# Tuning a minibinder against a DUF892 family protein

The target was a DUF892 family protein from Actinomycetota, and the sequence used may represent a single domain.

Target sequence: MSDKLSSPRDLFLQLLGQMLWVERMLVFEVLPTLRKQVRSESLVAAVEEHLAQTHGHVARVEEAFRALGAEPASARSAPAAALAAEHGEVVAKIAEPRLADLFHAGAAIQTEHLELAGYEVLIELARALGREEVVGSLAQNRDEEAQALERLREVAGRLRDELSA

Starting binder, 87 residues: GVSVKKLVKEMEKNKDDFDKVGKIFDKALKILKKDKDVDDLKKVKDFLFKEAAKANPDDKDFFYELLDKLFNVMDPKTRKKFYKLLL

The target's site combined a helical surface bearing the hydrophobic Trp21, Met25, Val27, Phe28, Pro32 and Leu51 with polar residues such as Arg24, Glu29, His55 and Glu62, plus a loop stretch from Glu71 to Arg76. The binder faced it with helices 3, 4 and 5.

Each trial mutated the current lead, meaning the best design so far, and was compared with it. All structures and binding effects here were computed, and would need confirming by experiment.

1. D75S and L87F changed two binder loop residues: Asp75 had no stable target contact, and Leu87 rested on the target's Leu51. With these mutations, the binder was expected to bind about as tightly, and the starting design remained the lead. Phe87 reached the target's Glu48 as well as Leu51, apparently to little effect, while Ser75 stayed unengaged.

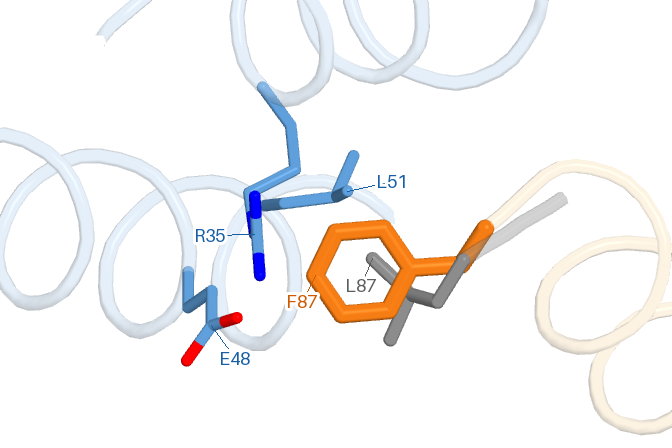
L87F beside target Arg35, Glu48 and Leu51, with the old side chain gray, the new one orange and target residues blue. Each close-up shows one of several predicted models, with close polar atoms joined by dashes; a bond that most other predictions lack is treated as absent in the text.

2. F49D replaced a helix 3 ring that lay against the target's Met25 and Glu29. Its predicted effect was to weaken binding, and it was dropped. Asp49 found no lasting partner, and the binder's Lys45 lost its salt bridge to Glu29. A carboxylate was probably a poor substitute for a hydrophobic ring beside a methionine and another acid.

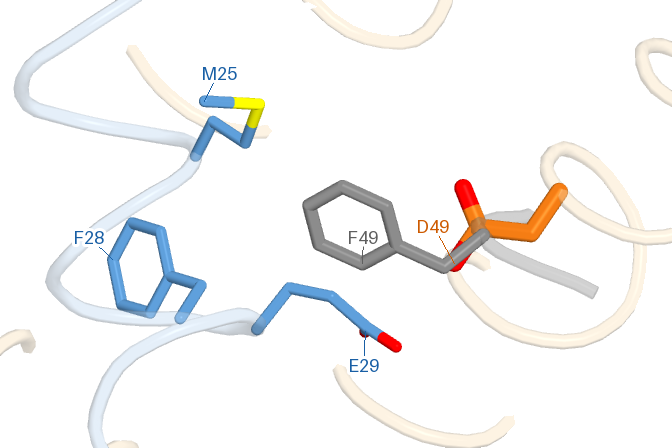
F49D with target Met25, Phe28 and Glu29.

3. R79M and Y83K altered helix 5. Arg79 had touched the target's His55 and formed a salt bridge with Glu62; Tyr83 had contacted Leu51, Ala52 and His55, hydrogen bonding to the Ala52 backbone. Relative to the current lead, the variant did essentially nothing to modelled binding and was not kept. Met79 met the target's Phe28 and Lys83 its His55, so the lost contacts were perhaps dispensable or compensated.

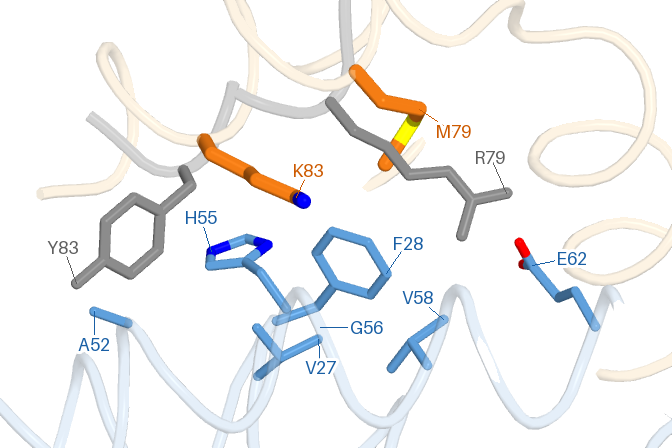
R79M and Y83K among target residues including Phe28, Ala52, His55 and Glu62.

4. D68S came with R79Y. Asp68, on helix 4, had formed a salt bridge with the target's Arg24 and hydrogen bonds with the Ser74 side chain and backbone, while Arg79 had engaged His55 and Glu62. With this pair, the binder was expected to bind far less tightly, so the lead stood. The pose changed, with Ser68 hydrogen bonding to Arg24 and Glu62, and Tyr79 to His55. Losing the aspartate's network was a plausible cause, though neither mutation was tested alone.

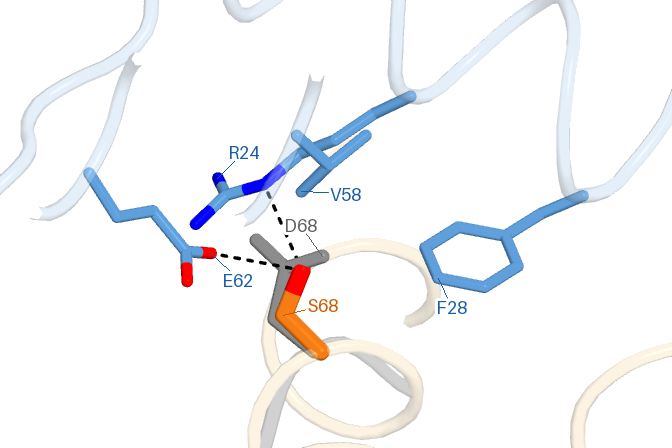
D68S with target Arg24, Phe28, Val58 and Glu62, the old binder superposed on the new pose.

5. D61L removed a helix 4 acid that had no consistent contact with the target. The computed effect was weaker binding, and Asp61 stayed. Leu61 made no stable contact either, but the binder shifted: its Tyr64 gained the target's Met25, while its Lys45 lost polar links to Phe28 and Glu29. The cost may therefore have been indirect.

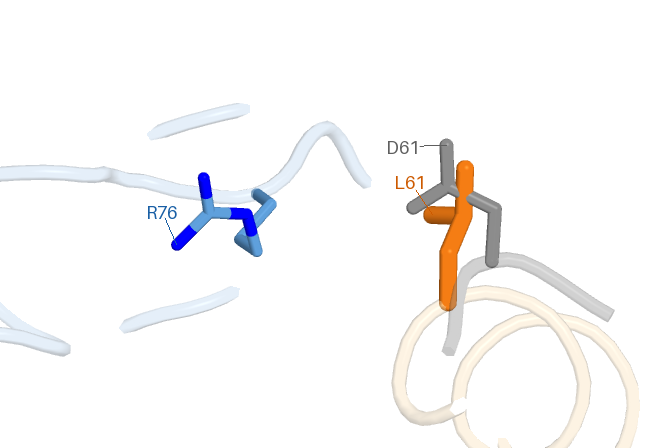
D61L with target Arg76.

6. K80L and L87V changed a lysine that grazed the target's His55 and the leucine resting on its Leu51. Predicted binding was essentially level with the current lead, and neither was retained. Leu80 still only brushed His55 and Val87 kept Leu51, suggesting tolerant positions.

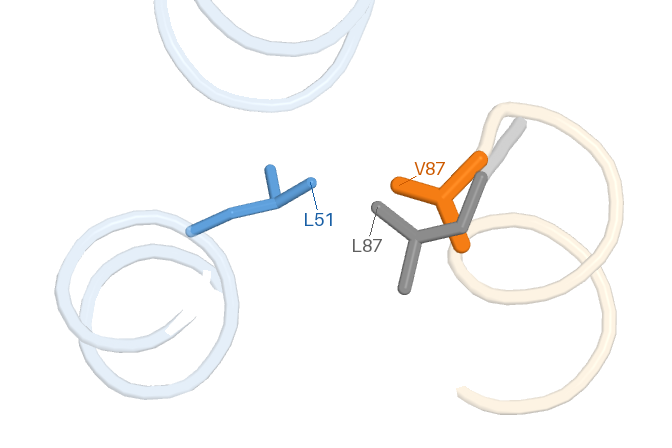
L87V with target Leu51.

7. Y83W enlarged the ring beside the target's Leu51, Ala52 and His55, while L86Q replaced a leucine lying on its Phe28 and Pro32. With both, the binder was expected to hold about as tightly, leaving the lead unchanged. Trp83 contacted the target's Val27, Phe28 and His55, whereas Gln86 only skimmed the surface. A gain at one position might have offset a loss at the other.

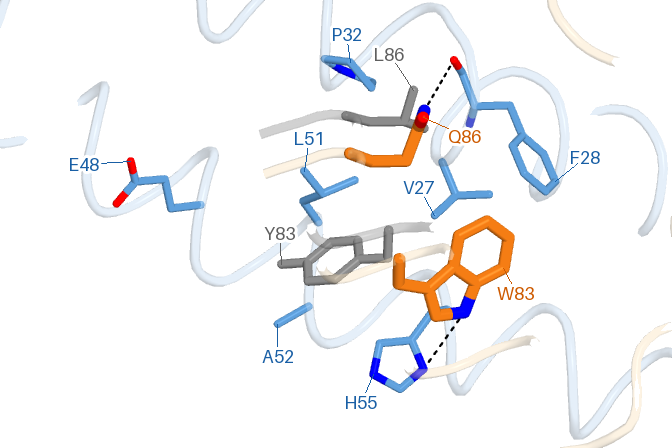
Y83W and L86Q among target residues including Val27, Phe28, Pro32 and His55.

8. D68L and R79I put hydrophobic side chains in place of the binder's salt-bridge partners for the target's Arg24 and Glu62. Their predicted effect was to weaken binding greatly, and they were discarded. The variant could not be placed reliably on the target, so its contacts were unknown. Leucine cannot reproduce Asp68's polar bonds, a likely explanation, though Ile79 may have contributed.

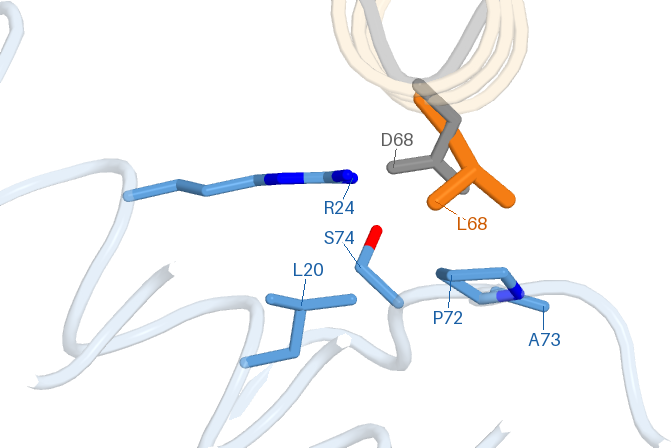
D68L with target Leu20, Arg24, Pro72, Ala73 and Ser74, the variant superposed on the earlier pose.

9. K80R kept the positive charge at a position in glancing contact with the target's His55. Relative to the current lead, it made essentially no computed difference and was left behind. Arg80 had no persistent partner, consistent with a position at the margin of the interface.

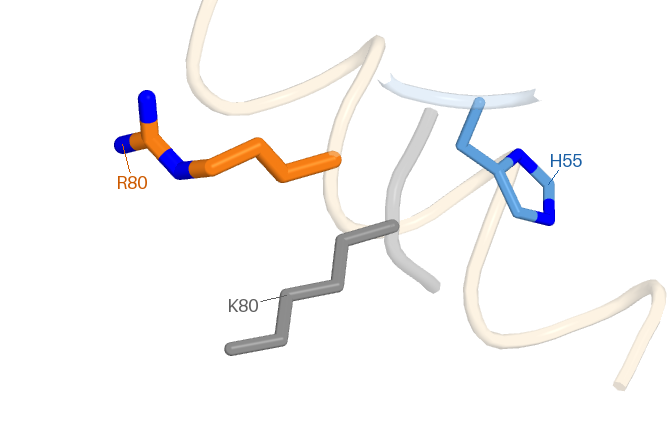
K80R with target His55.

10. Y64W and L86W introduced tryptophans where Tyr64 had leaned on the target's Trp21 and Arg76, and Leu86 on its Phe28 and Pro32. With these, the binder was expected to bind less tightly, and neither was kept. Trp64 traded Arg76 for Met25, Trp86 held only Pro32, and the binder's Leu87 left the target's Leu51. One or both rings may have been too bulky.

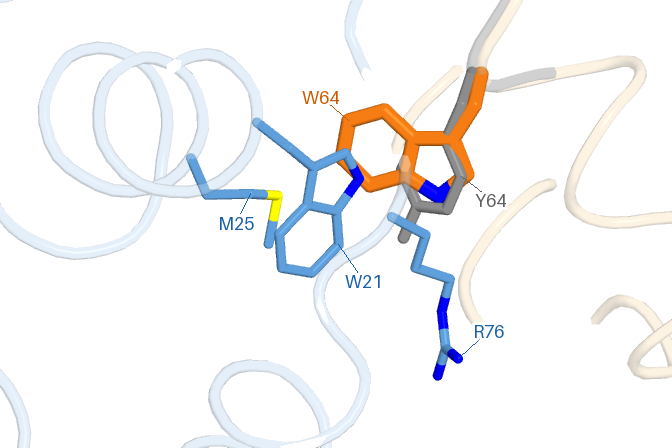
Y64W with target Trp21, Met25 and Arg76.

11. F71L and N72A changed neighbors on helix 4. Phe71 had sat against the target's Arg24 and Phe28, and Asn72 had hydrogen bonded to Arg24 and the Pro72 backbone. The modelled effect was a large weakening, so the lead stood. Leu71 kept the same partners, but Ala72 scarcely reached Arg24, and the binder's Asp68 lost its bond to the target's Ser74 backbone. A loosened hold on the target's loop seemed likely, although the mutations' shares were not separated.

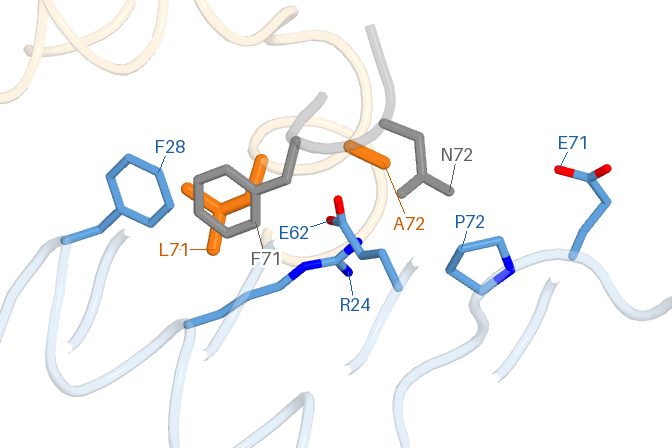
F71L and N72A with target Arg24, Phe28, Glu62, Glu71 and Pro72.

12. L86M put a more flexible hydrophobic chain where leucine had met the target's Phe28 and Pro32. It did essentially nothing to predicted binding and was not adopted. Met86 retained only Pro32, suggesting that contact with Phe28 from this position was not essential.

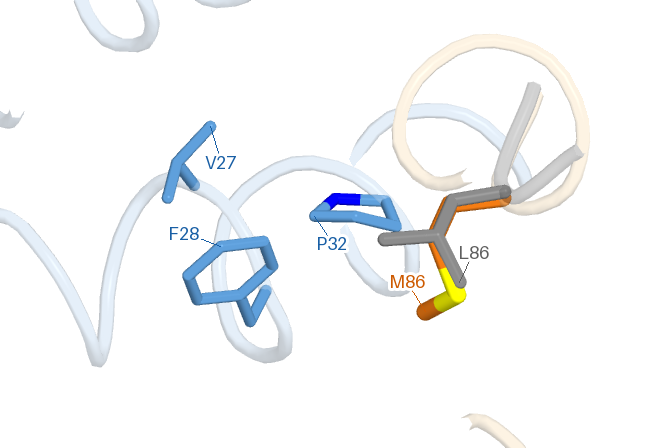
L86M with target Val27, Phe28 and Pro32.

13. F82Y added a hydroxyl to a helix 5 ring that touched the target's Phe28. With it, the binder was expected to bind less tightly, and the lead was unchanged. Tyr82 still touched Phe28, as did the binder's Arg79 now, so the contacts did not explain the loss. The hydroxyl may have been costly to shield from water.

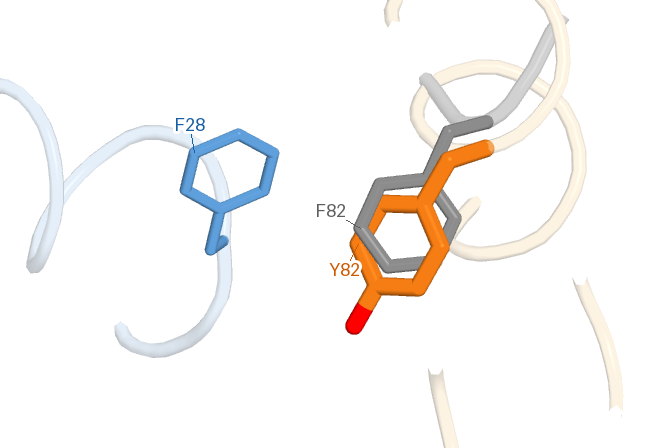
F82Y with target Phe28.

14. F71G removed the side chain that lay against the target's Arg24 and Phe28. Its computed effect was to weaken binding, and Phe71 stayed. Gly71 made only faint contact with those residues and Glu62. Lost packing and glycine's low helix propensity were both plausible causes. The drop was milder than in trial 11, hinting that Asn72 had mattered there.

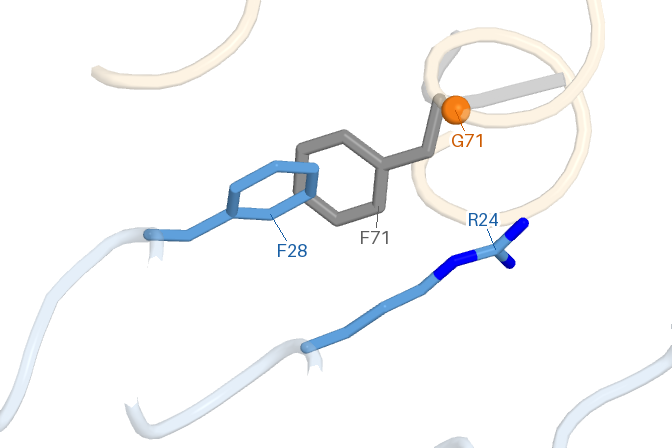
F71G with target Arg24 and Phe28.

15. F82L exchanged the ring touching the target's Phe28 for a smaller, aliphatic side chain. Relative to the current lead, the variant improved predicted binding and became the new lead. Leu82 still met Phe28, while the binder's Lys45 lost its hydrogen bond to that residue's backbone, so the contacts offered no clear explanation. Taken with F82Y, the result suggested that a compact, nonpolar group fitted better here.

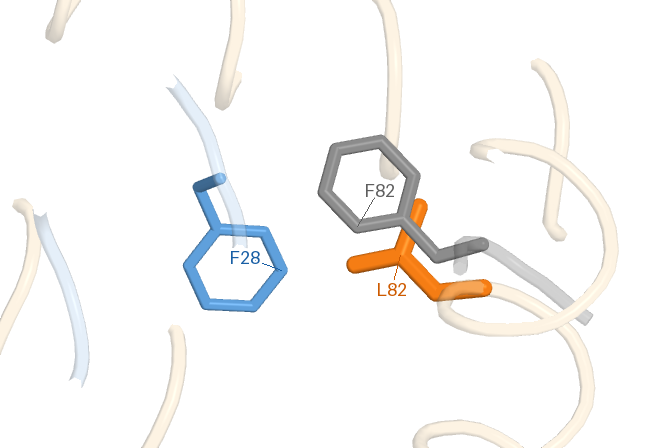
F82L with target Phe28.

16. R79K, made on the lead carrying F82L, changed the arginine that formed a salt bridge with the target's Glu62. With lysine, the binder was expected to bind more tightly, and the mutation was carried forward. Lys79 made the same salt bridge, leaving the gain unexplained by contacts alone. Its smaller charged group may have been easier to accommodate.

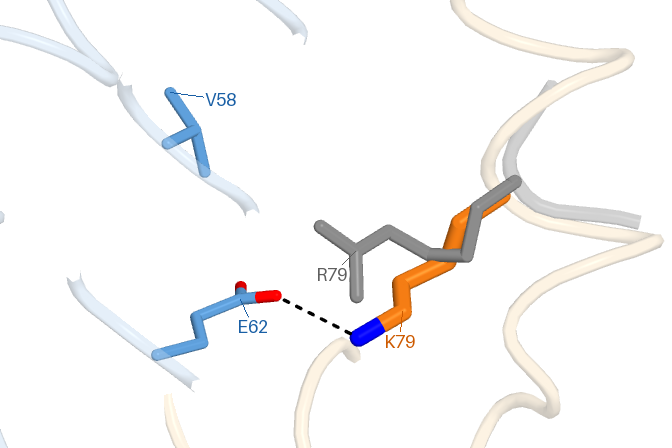
R79K with target Val58 and Glu62.

17. P57E and L86E added two acids. In the current lead, Pro57 on helix 4 had no stable target contact, and Leu86 lay against the target's Val27 and Phe28. Their predicted effect was to strengthen binding, and both were kept. Glu57 formed a salt bridge with the target's Arg76, while Glu86 stayed against Phe28. The new charge pair was a plausible source of the gain, but neither mutation was tested alone.

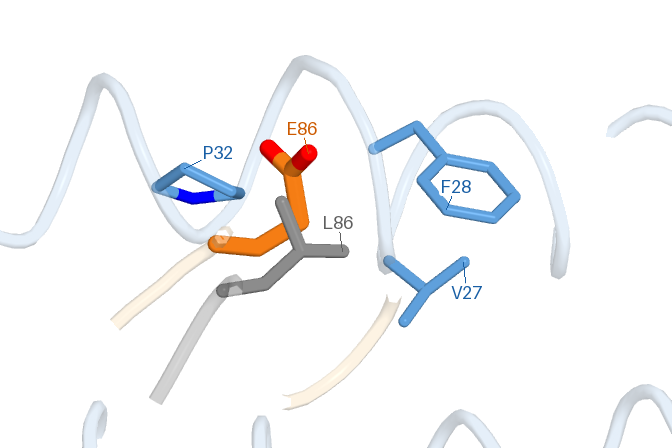
L86E with target Val27, Phe28 and Pro32.

The best design overall carried P57E, R79K, F82L and L86E. It was predicted to bind far better than the starting binder, with a confidently modelled interface.

Final binder: GVSVKKLVKEMEKNKDDFDKVGKIFDKALKILKKDKDVDDLKKVKDFLFKEAAKANEDDKDFFYELLDKLFNVMDPKTKKKLYKLEL

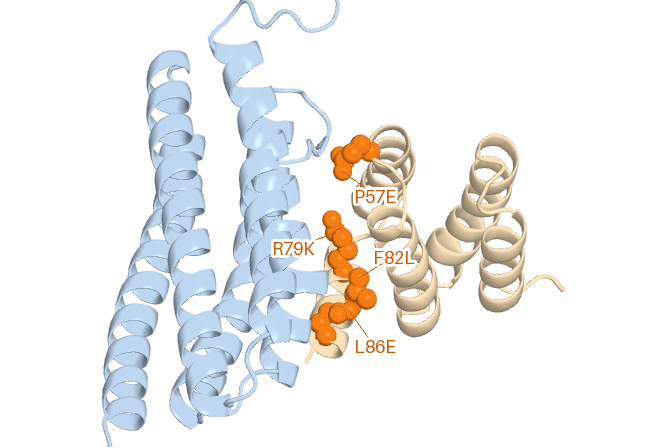
The final complex, with the target pale blue, the binder pale orange and the side chains changed by P57E, R79K, F82L and L86E as orange spheres.

For this target, the predictions favored a binder that surrounded Phe28 with hydrophobic side chains: phenylalanine at binder positions 49 and 71, and leucine in preference to an aromatic ring at 82. Beside that patch, they favored keeping the binder's Asp68 and Asn72 as polar partners for the target's Arg24 and its loop from Pro72 to Ser74, and Tyr64 against the target's Trp21 and Arg76, although that evidence came from paired mutations. They also favored complementary charges, with the binder's Lys79 facing Glu62 and, in combination with Glu86, its Glu57 facing Arg76.

Binder positions 80, 83, 86 and 87 appeared more permissive. The predictions argued against an aspartate at 49, leucine at 61, glycine at 71, tyrosine at 82 and paired tryptophans at 64 and 86, and most strongly against the combinations that removed Asp68 or Asn72.